Substitutions in a minibinder for a Halocatena DUF3006 protein

The target is a DUF3006 family protein from Halocatena, possibly a single domain of it: MTEYRVSFDAIEDEVAKLILYKDGEFQEHLRYRIEELPDGAERNHLGGDFRPEFDDEGTITALHYDEELSERKREEAKEGVKRFKEKLEDS

The starting minibinder is: GKLTEKEEEIIKEAIAEFFEYNGGYLERKDLDALIAIVAEIYKVSEKQAREIIIKIAEENFPEYFRAFQ

Folding the sequences together gives this model.
């Protein structure tokens, strides 16, 4: 079963930059003007993670915010940063 | 200051771990965290820290560098 995740990575000049992952691997950048974000995604979801819904042509029609996934990804990032900081301070 | 060879290796390893962890991409939140730590430890601006990190990424992970684009 193919699993997709979308990460809301950045907003620059009113353009939302999202990242599509397929089975945990980077696939592509997605760019939307903020007012054209797929249903379910808003500016205040910056830094969060979603499960995408696709139409028959492979276009994203909705982004389902996943709070538990978002919290898990944030905690994983914090642990990685902590390990890096410790290594640098010990060097 | 100039980074020591050991310090450059640690930063390179961190970049590689974030790329591996995210399946071949460095997300902005991870990059921003790396920038903040480098700026704090070496007492440089975040702009200078960003330049250091991007240089290391370009030199060592050119296939992943497009993710910053």
């Amino acid at each position: 079963m193919t699993e997709y995740r979308v990460s809301f990575d950045a907003i620059e000049d009113e353009v939302a930059k999202l990242i599509l992952y397929k089975d945990g691997e980077f696939q592509e950048h997605l760019r939307y003007r903020i007012e054209e974000l797929p249903d379910g995604a808003e500016r205040n979801h910056l830094g969060g993670d979603f499960r995408p819904e696709f139409d028959d042509e492979g276009t994203i029609t909705a982004l389902h915010y996943d709070e538990e996934l978002s919290e898990r990804k944030r905690e994983e990032a914090k642990e990685g940063v902590k390990r890096f900081k410790e290594k640098l301070e010990d060097s | 200051g100039k980074l020591t060879e050991k310090e450059e290796e640690i930063i390179k390893e961190a970049i590689a771990e974030f790329f591996e962890y995210n399946g071949g991409y460095l997300e902005r939140k991870d990059l921003d965290a790396l920038i903040a730590i480098v700026a704090e430890i070496y007492k440089v601006s975040e702009k200078q820290a960003r330049e250091i990190i991007i240089k290391i990424a370009e030199e060592n992970f050119p296939e992943y560098f497009r993710a910053f684009q």

All structures here, and all judgments of whether a change helps, harms or preserves binding, are computed rather than measured.

The first variant is E13P+E27Y. In the binder's first helix, E13 grazes target K87. Loop residue E27 forms a salt bridge with target R5 and hydrogen bonds with target S7 and Y21, but lies near the target's acidic D9 and D49. The predicted verdict on binding is no real change, so the starting design remains the incumbent, the best so far and the base for the next variant. The binder shifts, with P13 still grazing target K87 and Y27 resting on target S7 and G47 and hydrogen bonding to D49. Relief of charge repulsion may offset the lost bonds.

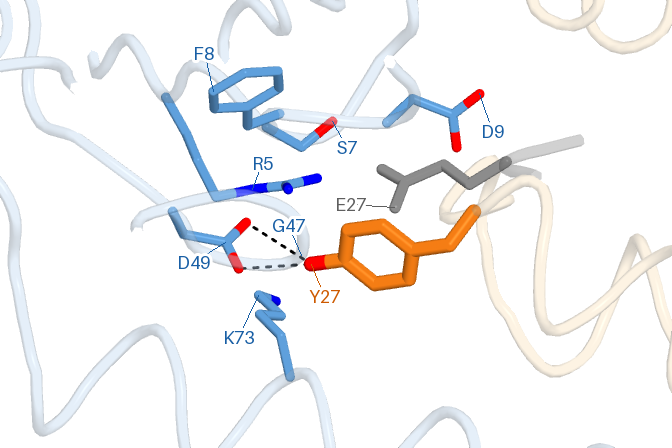
E27Y among target R5, S7, D9, G47 and D49, with the old side chain gray, the new one orange and target residues blue. These views use one predicted model apiece and draw its polar contacts as dashes; a bond that most other predictions lack is treated as absent in the text.

Next comes K6R+K29E. K6, in the first helix, touches target S91, while K29, in the second, brushes target S7, D9, G47, K73 and A77. The pair is predicted to render the binder far less potent and is dropped. No reliable bound arrangement emerges, so there are no new contacts to read. An acid near target D9 could be unfavorable, but K29E is not tested alone.

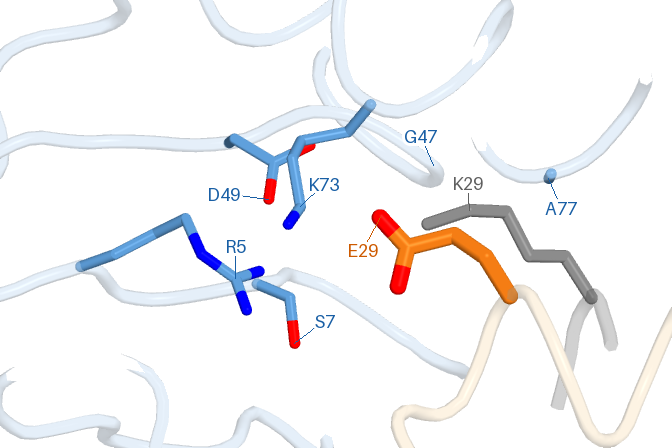
K29E near target R5, S7, G47, D49, K73 and A77.

I11Y+E40D changes a first-helix residue lying against target F84 and a second-helix residue that forms a salt bridge with target K85. It yields predicted binding equivalent to the incumbent's and is not kept. Y11 reaches both F84 and L88 of the target, whereas the shorter D40 loses the bridge. A gain may cancel a loss, or neither may matter much.

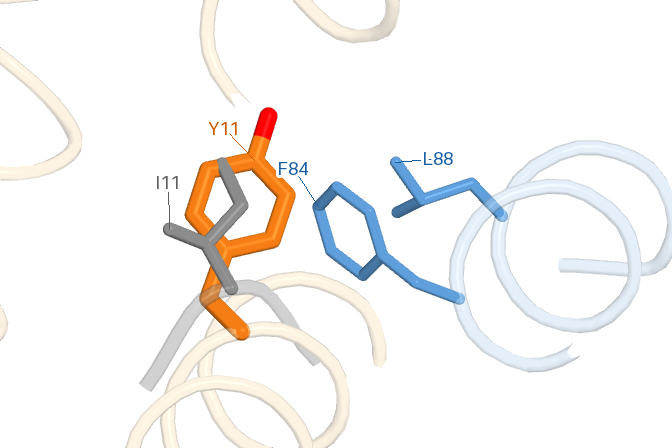
I11Y beside target F84 and L88.

E40H+Y42W again replaces the partner of target K85, and enlarges a second-helix residue that just reaches target L88. Computed binding holds steady, and the incumbent stays. W42 settles against target L88, while H40 finds no lasting partner. Twice now the salt bridge has gone without a net cost, which suggests it is dispensable.

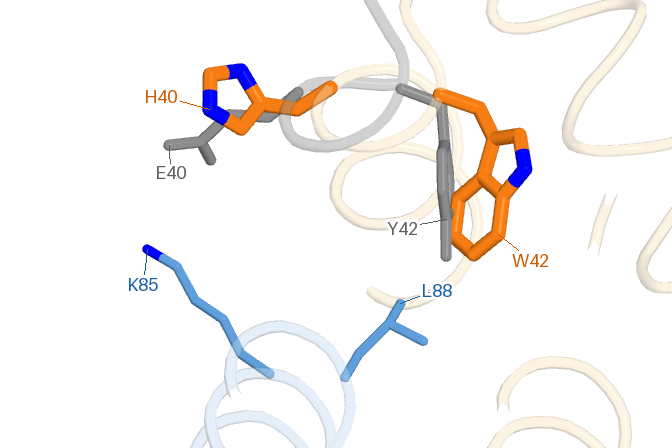
E40H+Y42W beside target K85 and L88.

In F18L+R28I, the first-helix F18 starts against target G80 and V81. The second-helix R28 touches target D9, hydrogen bonds to it through the backbone, and pairs with target E12. The substitutions leave the binder neither more nor less potent in the prediction and are set aside. In a shifted pose, L18 keeps target V81, and I28 keeps the backbone bond while trading the salt bridge for contact with target L46. That nonpolar contact may compensate, and a backbone bond needs no particular side chain.

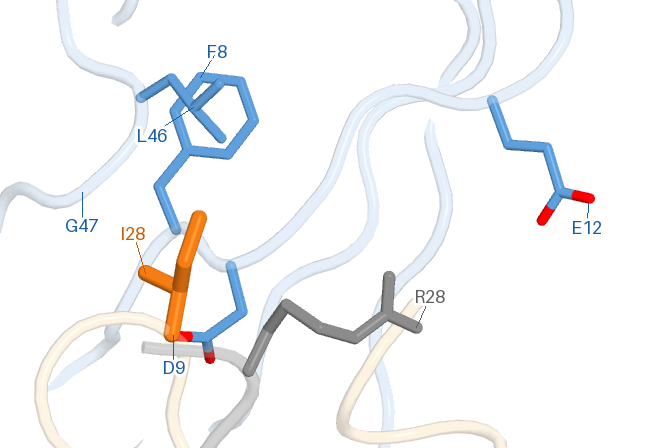
R28I among target F8, D9, E12, L46 and G47.

I37R+Y42V alters the second helix, where I37 nestles among target V81, F84 and K85, and Y42 skims target L88. It yields a far looser predicted binder, with no dependable pose, and is discarded. A likely cause is that arginine brings a charge onto a nonpolar patch beside the positive target K85, though shrinking Y42 may contribute.

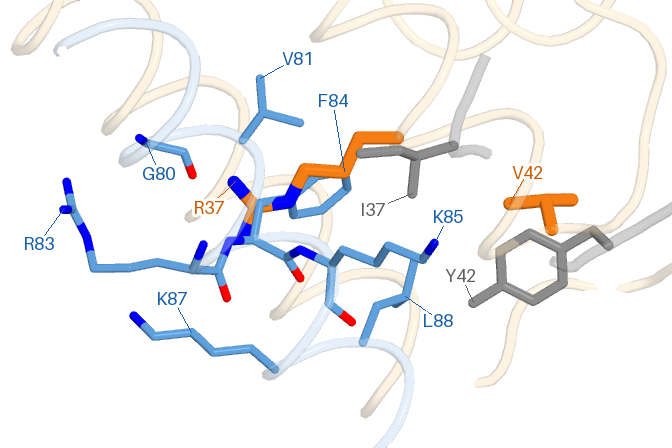
I37R+Y42V laid onto the earlier design's pose, near target V81, F84, K85 and L88.

E13A+E40L removes two acids, one grazing target K87 and the other paired with target K85. Predicted binding worsens sharply, and the incumbent stands. The complex cannot be modelled with confidence, and the old contacts do not explain why, since both positions have tolerated losing their charge in other variants.

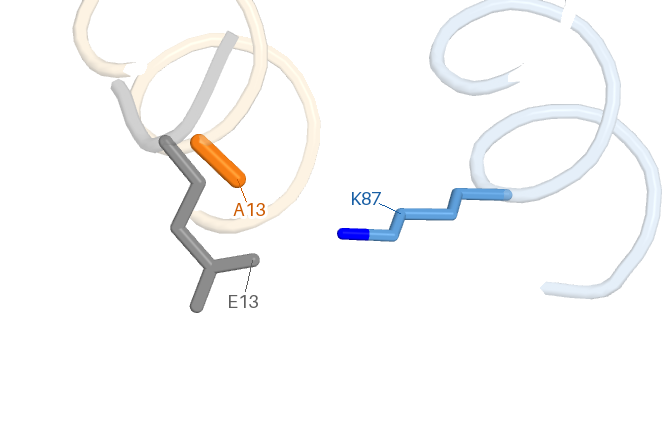
E13A laid onto the earlier design's pose, beside target K87.

A14P+E40I replaces a first-helix alanine resting on target F84, along with the partner of target K85. The binder is expected to be much less potent, and neither substitution is kept. Again no trustworthy pose appears. Proline lacks the backbone hydrogen that a helix uses for bonding and may distort this contact site. However, both variants with a branched nonpolar residue at position 40 fare badly, so E40I is also a suspect.

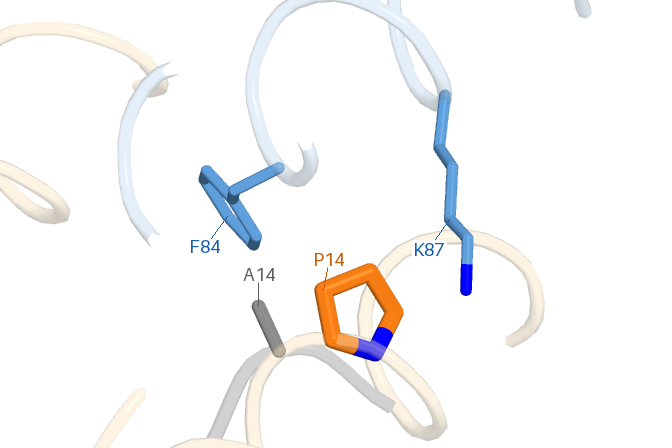
A14P beside target F84 and K87.

I10T+Y25F involves the first helix and the following loop. I10 touches target F84, K87 and L88, while Y25 lies against target I19, Y21, F26 and H29 and hydrogen bonds to D9 and H29. The result is a tighter predicted binder, which becomes the incumbent. T10 meets target L88 and S91, and F25 keeps the ring contacts without the hydrogen bonds. Binder E13, A14 and E17 also gain contacts with target K87. The ring seems to matter more than its hydroxyl, and the helix may seat better, but the credit cannot be divided.

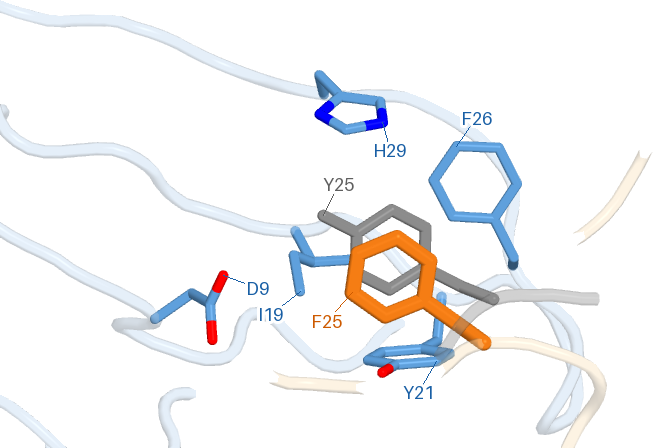
Y25F among target D9, I19, Y21, F26 and H29.

On this new background, F18H+E27Y replaces the ring on target G80 and V81, and the glutamate that hydrogen bonds to target S7 and Y21 and touches I19. The computed verdict is weaker binding, so the pair is dropped. H18 retains only target G80, Y27 merely brushes target D9, and binder F25 loses target I19 and Y21. The more polar histidine may suit target V81 poorly. E27Y was tolerated earlier in different company, so any cost from it may depend on context.

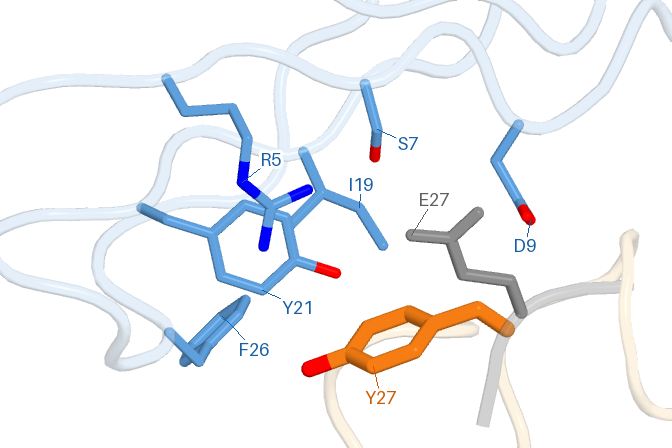
E27Y among target R5, S7, D9, I19, Y21 and F26.

G24W+I41N changes a loop glycine that grazes target F26 and a second-helix isoleucine lying on target L88. It makes the binder no more and no less potent by prediction, and the incumbent is retained. W24 finds no stable contact, and N41 only skims target L88 and E89. This suggests that position 41 is peripheral and that bulk at 24 adds little.

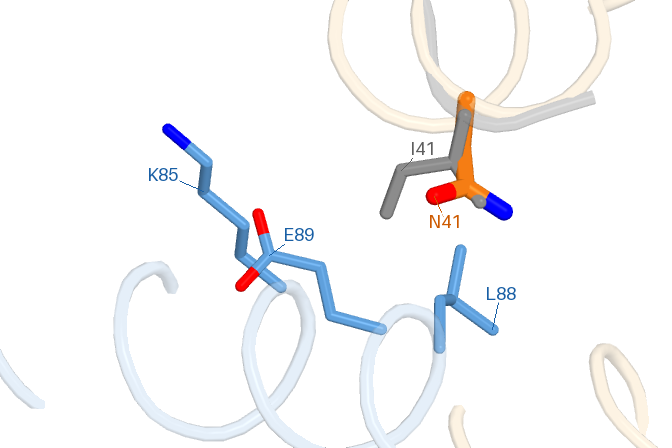
I41N beside target K85, L88 and E89.

R28F+A33T falls in the second helix. R28 has its backbone bond to target D9 and its bridge to E12, though it sits near the positive target K17, and A33 touches target V81. The variant yields much looser modelled binding and is rejected. F28 keeps only the backbone bond, while T33 still meets target V81. The bridge was also lost in the tolerated F18L+R28I, so that loss alone is a weak explanation. The ring may lack a partner, or branched threonine may crowd a site sized for alanine.

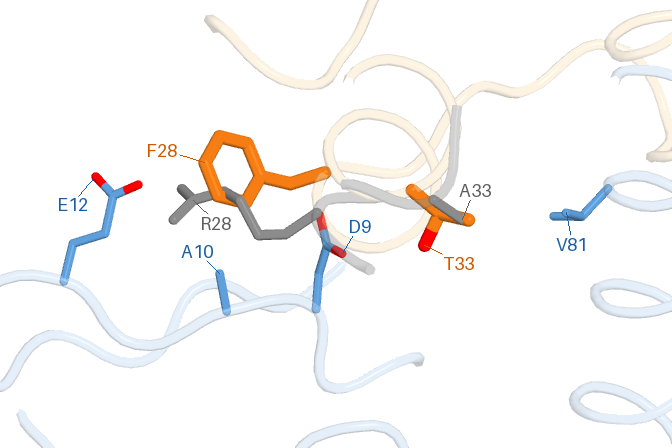
R28F+A33T near target D9, A10, E12 and V81.

E17Y+Y21R changes the first helix, where E17 pairs with target K87 and binder Y21 lies along target E79, G80 and R83. Predicted binding falls steeply, and the incumbent stays. Y17 meets target G80 and F84, and R21 forms a salt bridge with target E76 but approaches the positive K73. Binder F18 also loses target V81. Repulsion and disturbed packing may outweigh the new bridge.

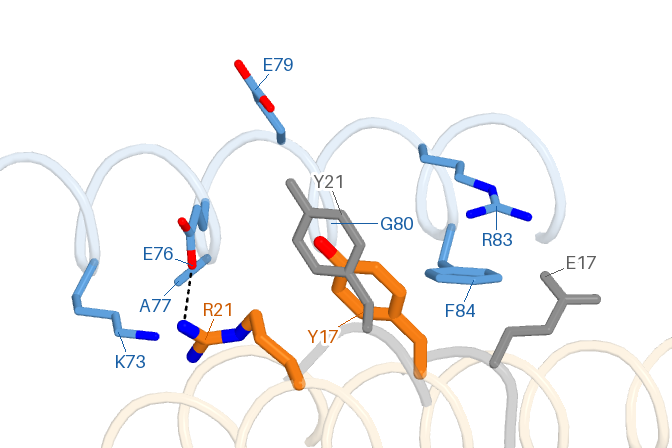
E17Y+Y21R near target K73, E76, E79, G80, R83 and F84.

D30R+L34M alters two second-helix residues, D30 just reaching target A77 and L34 resting on target F84. It renders the binder less potent in the prediction and is not kept. R30 lies against target A77 and M34 stays on target F84, but binder F18 loses target V81. The long arginine may disturb nearby packing, although this variant alone cannot assign the blame.

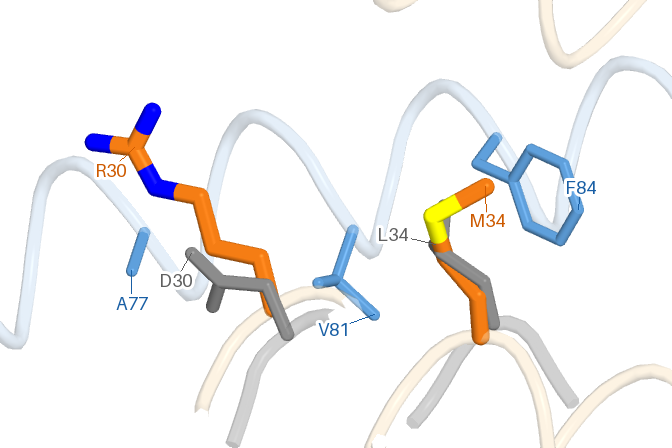
D30R+L34M beside target A77, V81 and F84.

E27R+D30E reverses the charge of the residue bonded to target S7 and Y21, and lengthens the one near target A77. It gives a looser predicted binder and is dropped. R27 now bonds to the backbone of target G47 and pairs with D49, while E30 touches target A77. Binder F25 loses target F26, and binder T10 loses target L88. The new polar partners may draw the binder away from useful packing.

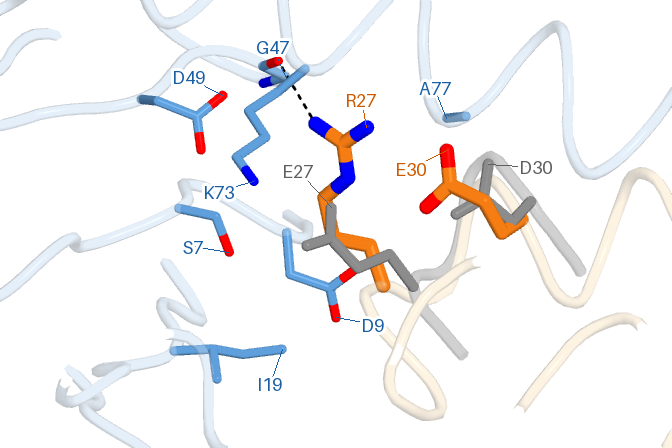
E27R+D30E near target S7, D9, I19, G47, D49 and A77.

D30P+L34M returns to the aspartate grazing target A77 and the leucine on target F84. The predicted verdict is improved binding, and both substitutions join the incumbent. P30 only brushes target A77 and V81, M34 keeps target F84, and binder N22 gains a hydrogen bond to the backbone of target E76. This variant differs from D30R+L34M only at position 30, so proline is favored over arginine there, perhaps because it steadies the early part of the helix. Whether methionine itself helps is unknown.

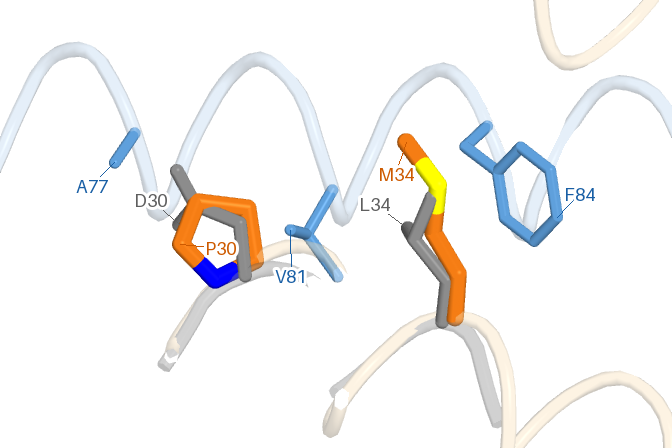
D30P+L34M beside target A77, V81 and F84.

Y64R+R66S changes two loop residues near the binder's C terminus, neither in lasting contact with the target. It renders the binder more potent by prediction and is carried forward. The new residues make no stable target contact either, and binder F25 loses target I19, so the contacts do not explain the gain.

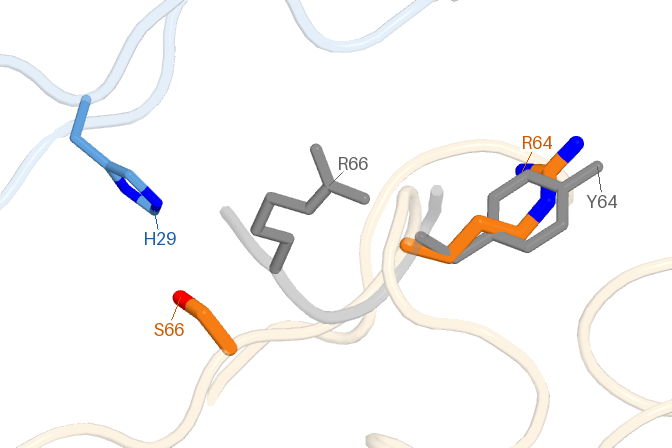
Y64R+R66S with target H29, the old binder laid onto the new pose.

The best design carries I10T+Y25F+D30P+L34M+Y64R+R66S and is predicted to bind far better than the start, with a confidently modelled interface. Its sequence is: GKLTEKEEETIKEAIAEFFEYNGGFLERKPLDAMIAIVAEIYKVSEKQAREIIIKIAEENFPERFSAFQ

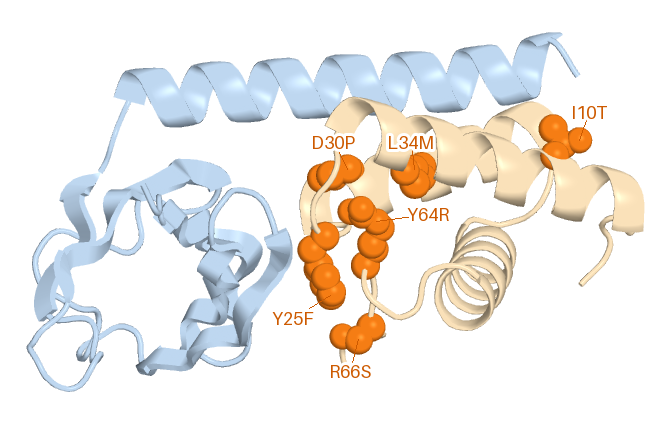
The whole final complex, with the target pale blue, the binder pale orange and side chains that differ from the start as orange spheres.

The predictions favor a largely nonpolar face against the target helix bearing V81, F84 and L88. Binder A14, I15, M34, I37 and V38 surround target F84, binder F18 and A33 cover target V81, and binder T10, I41 and Y42 meet target L88. Along the same target helix, binder Y21 supplies a ring and N22 a hydrogen bond to the backbone of target A77. At a second patch, they favor phenylalanine at binder position 25 against target Y21, F26 and H29, glutamate at 27 bonding to target S7 and Y21, and a backbone bond from 28 to target D9. Proline suits position 30 alongside M34, and R64 with S66 is favored for reasons unseen.

Because substitutions come in pairs, the warnings are tentative. The predictions favor keeping alanine at binder positions 14 and 33 and a nonpolar residue at 18, and avoiding arginine at 21, 27, 30 and 37, phenylalanine at 28, an acid at 29, and leucine or isoleucine at 40. They give no support to trading established packing for a new salt bridge.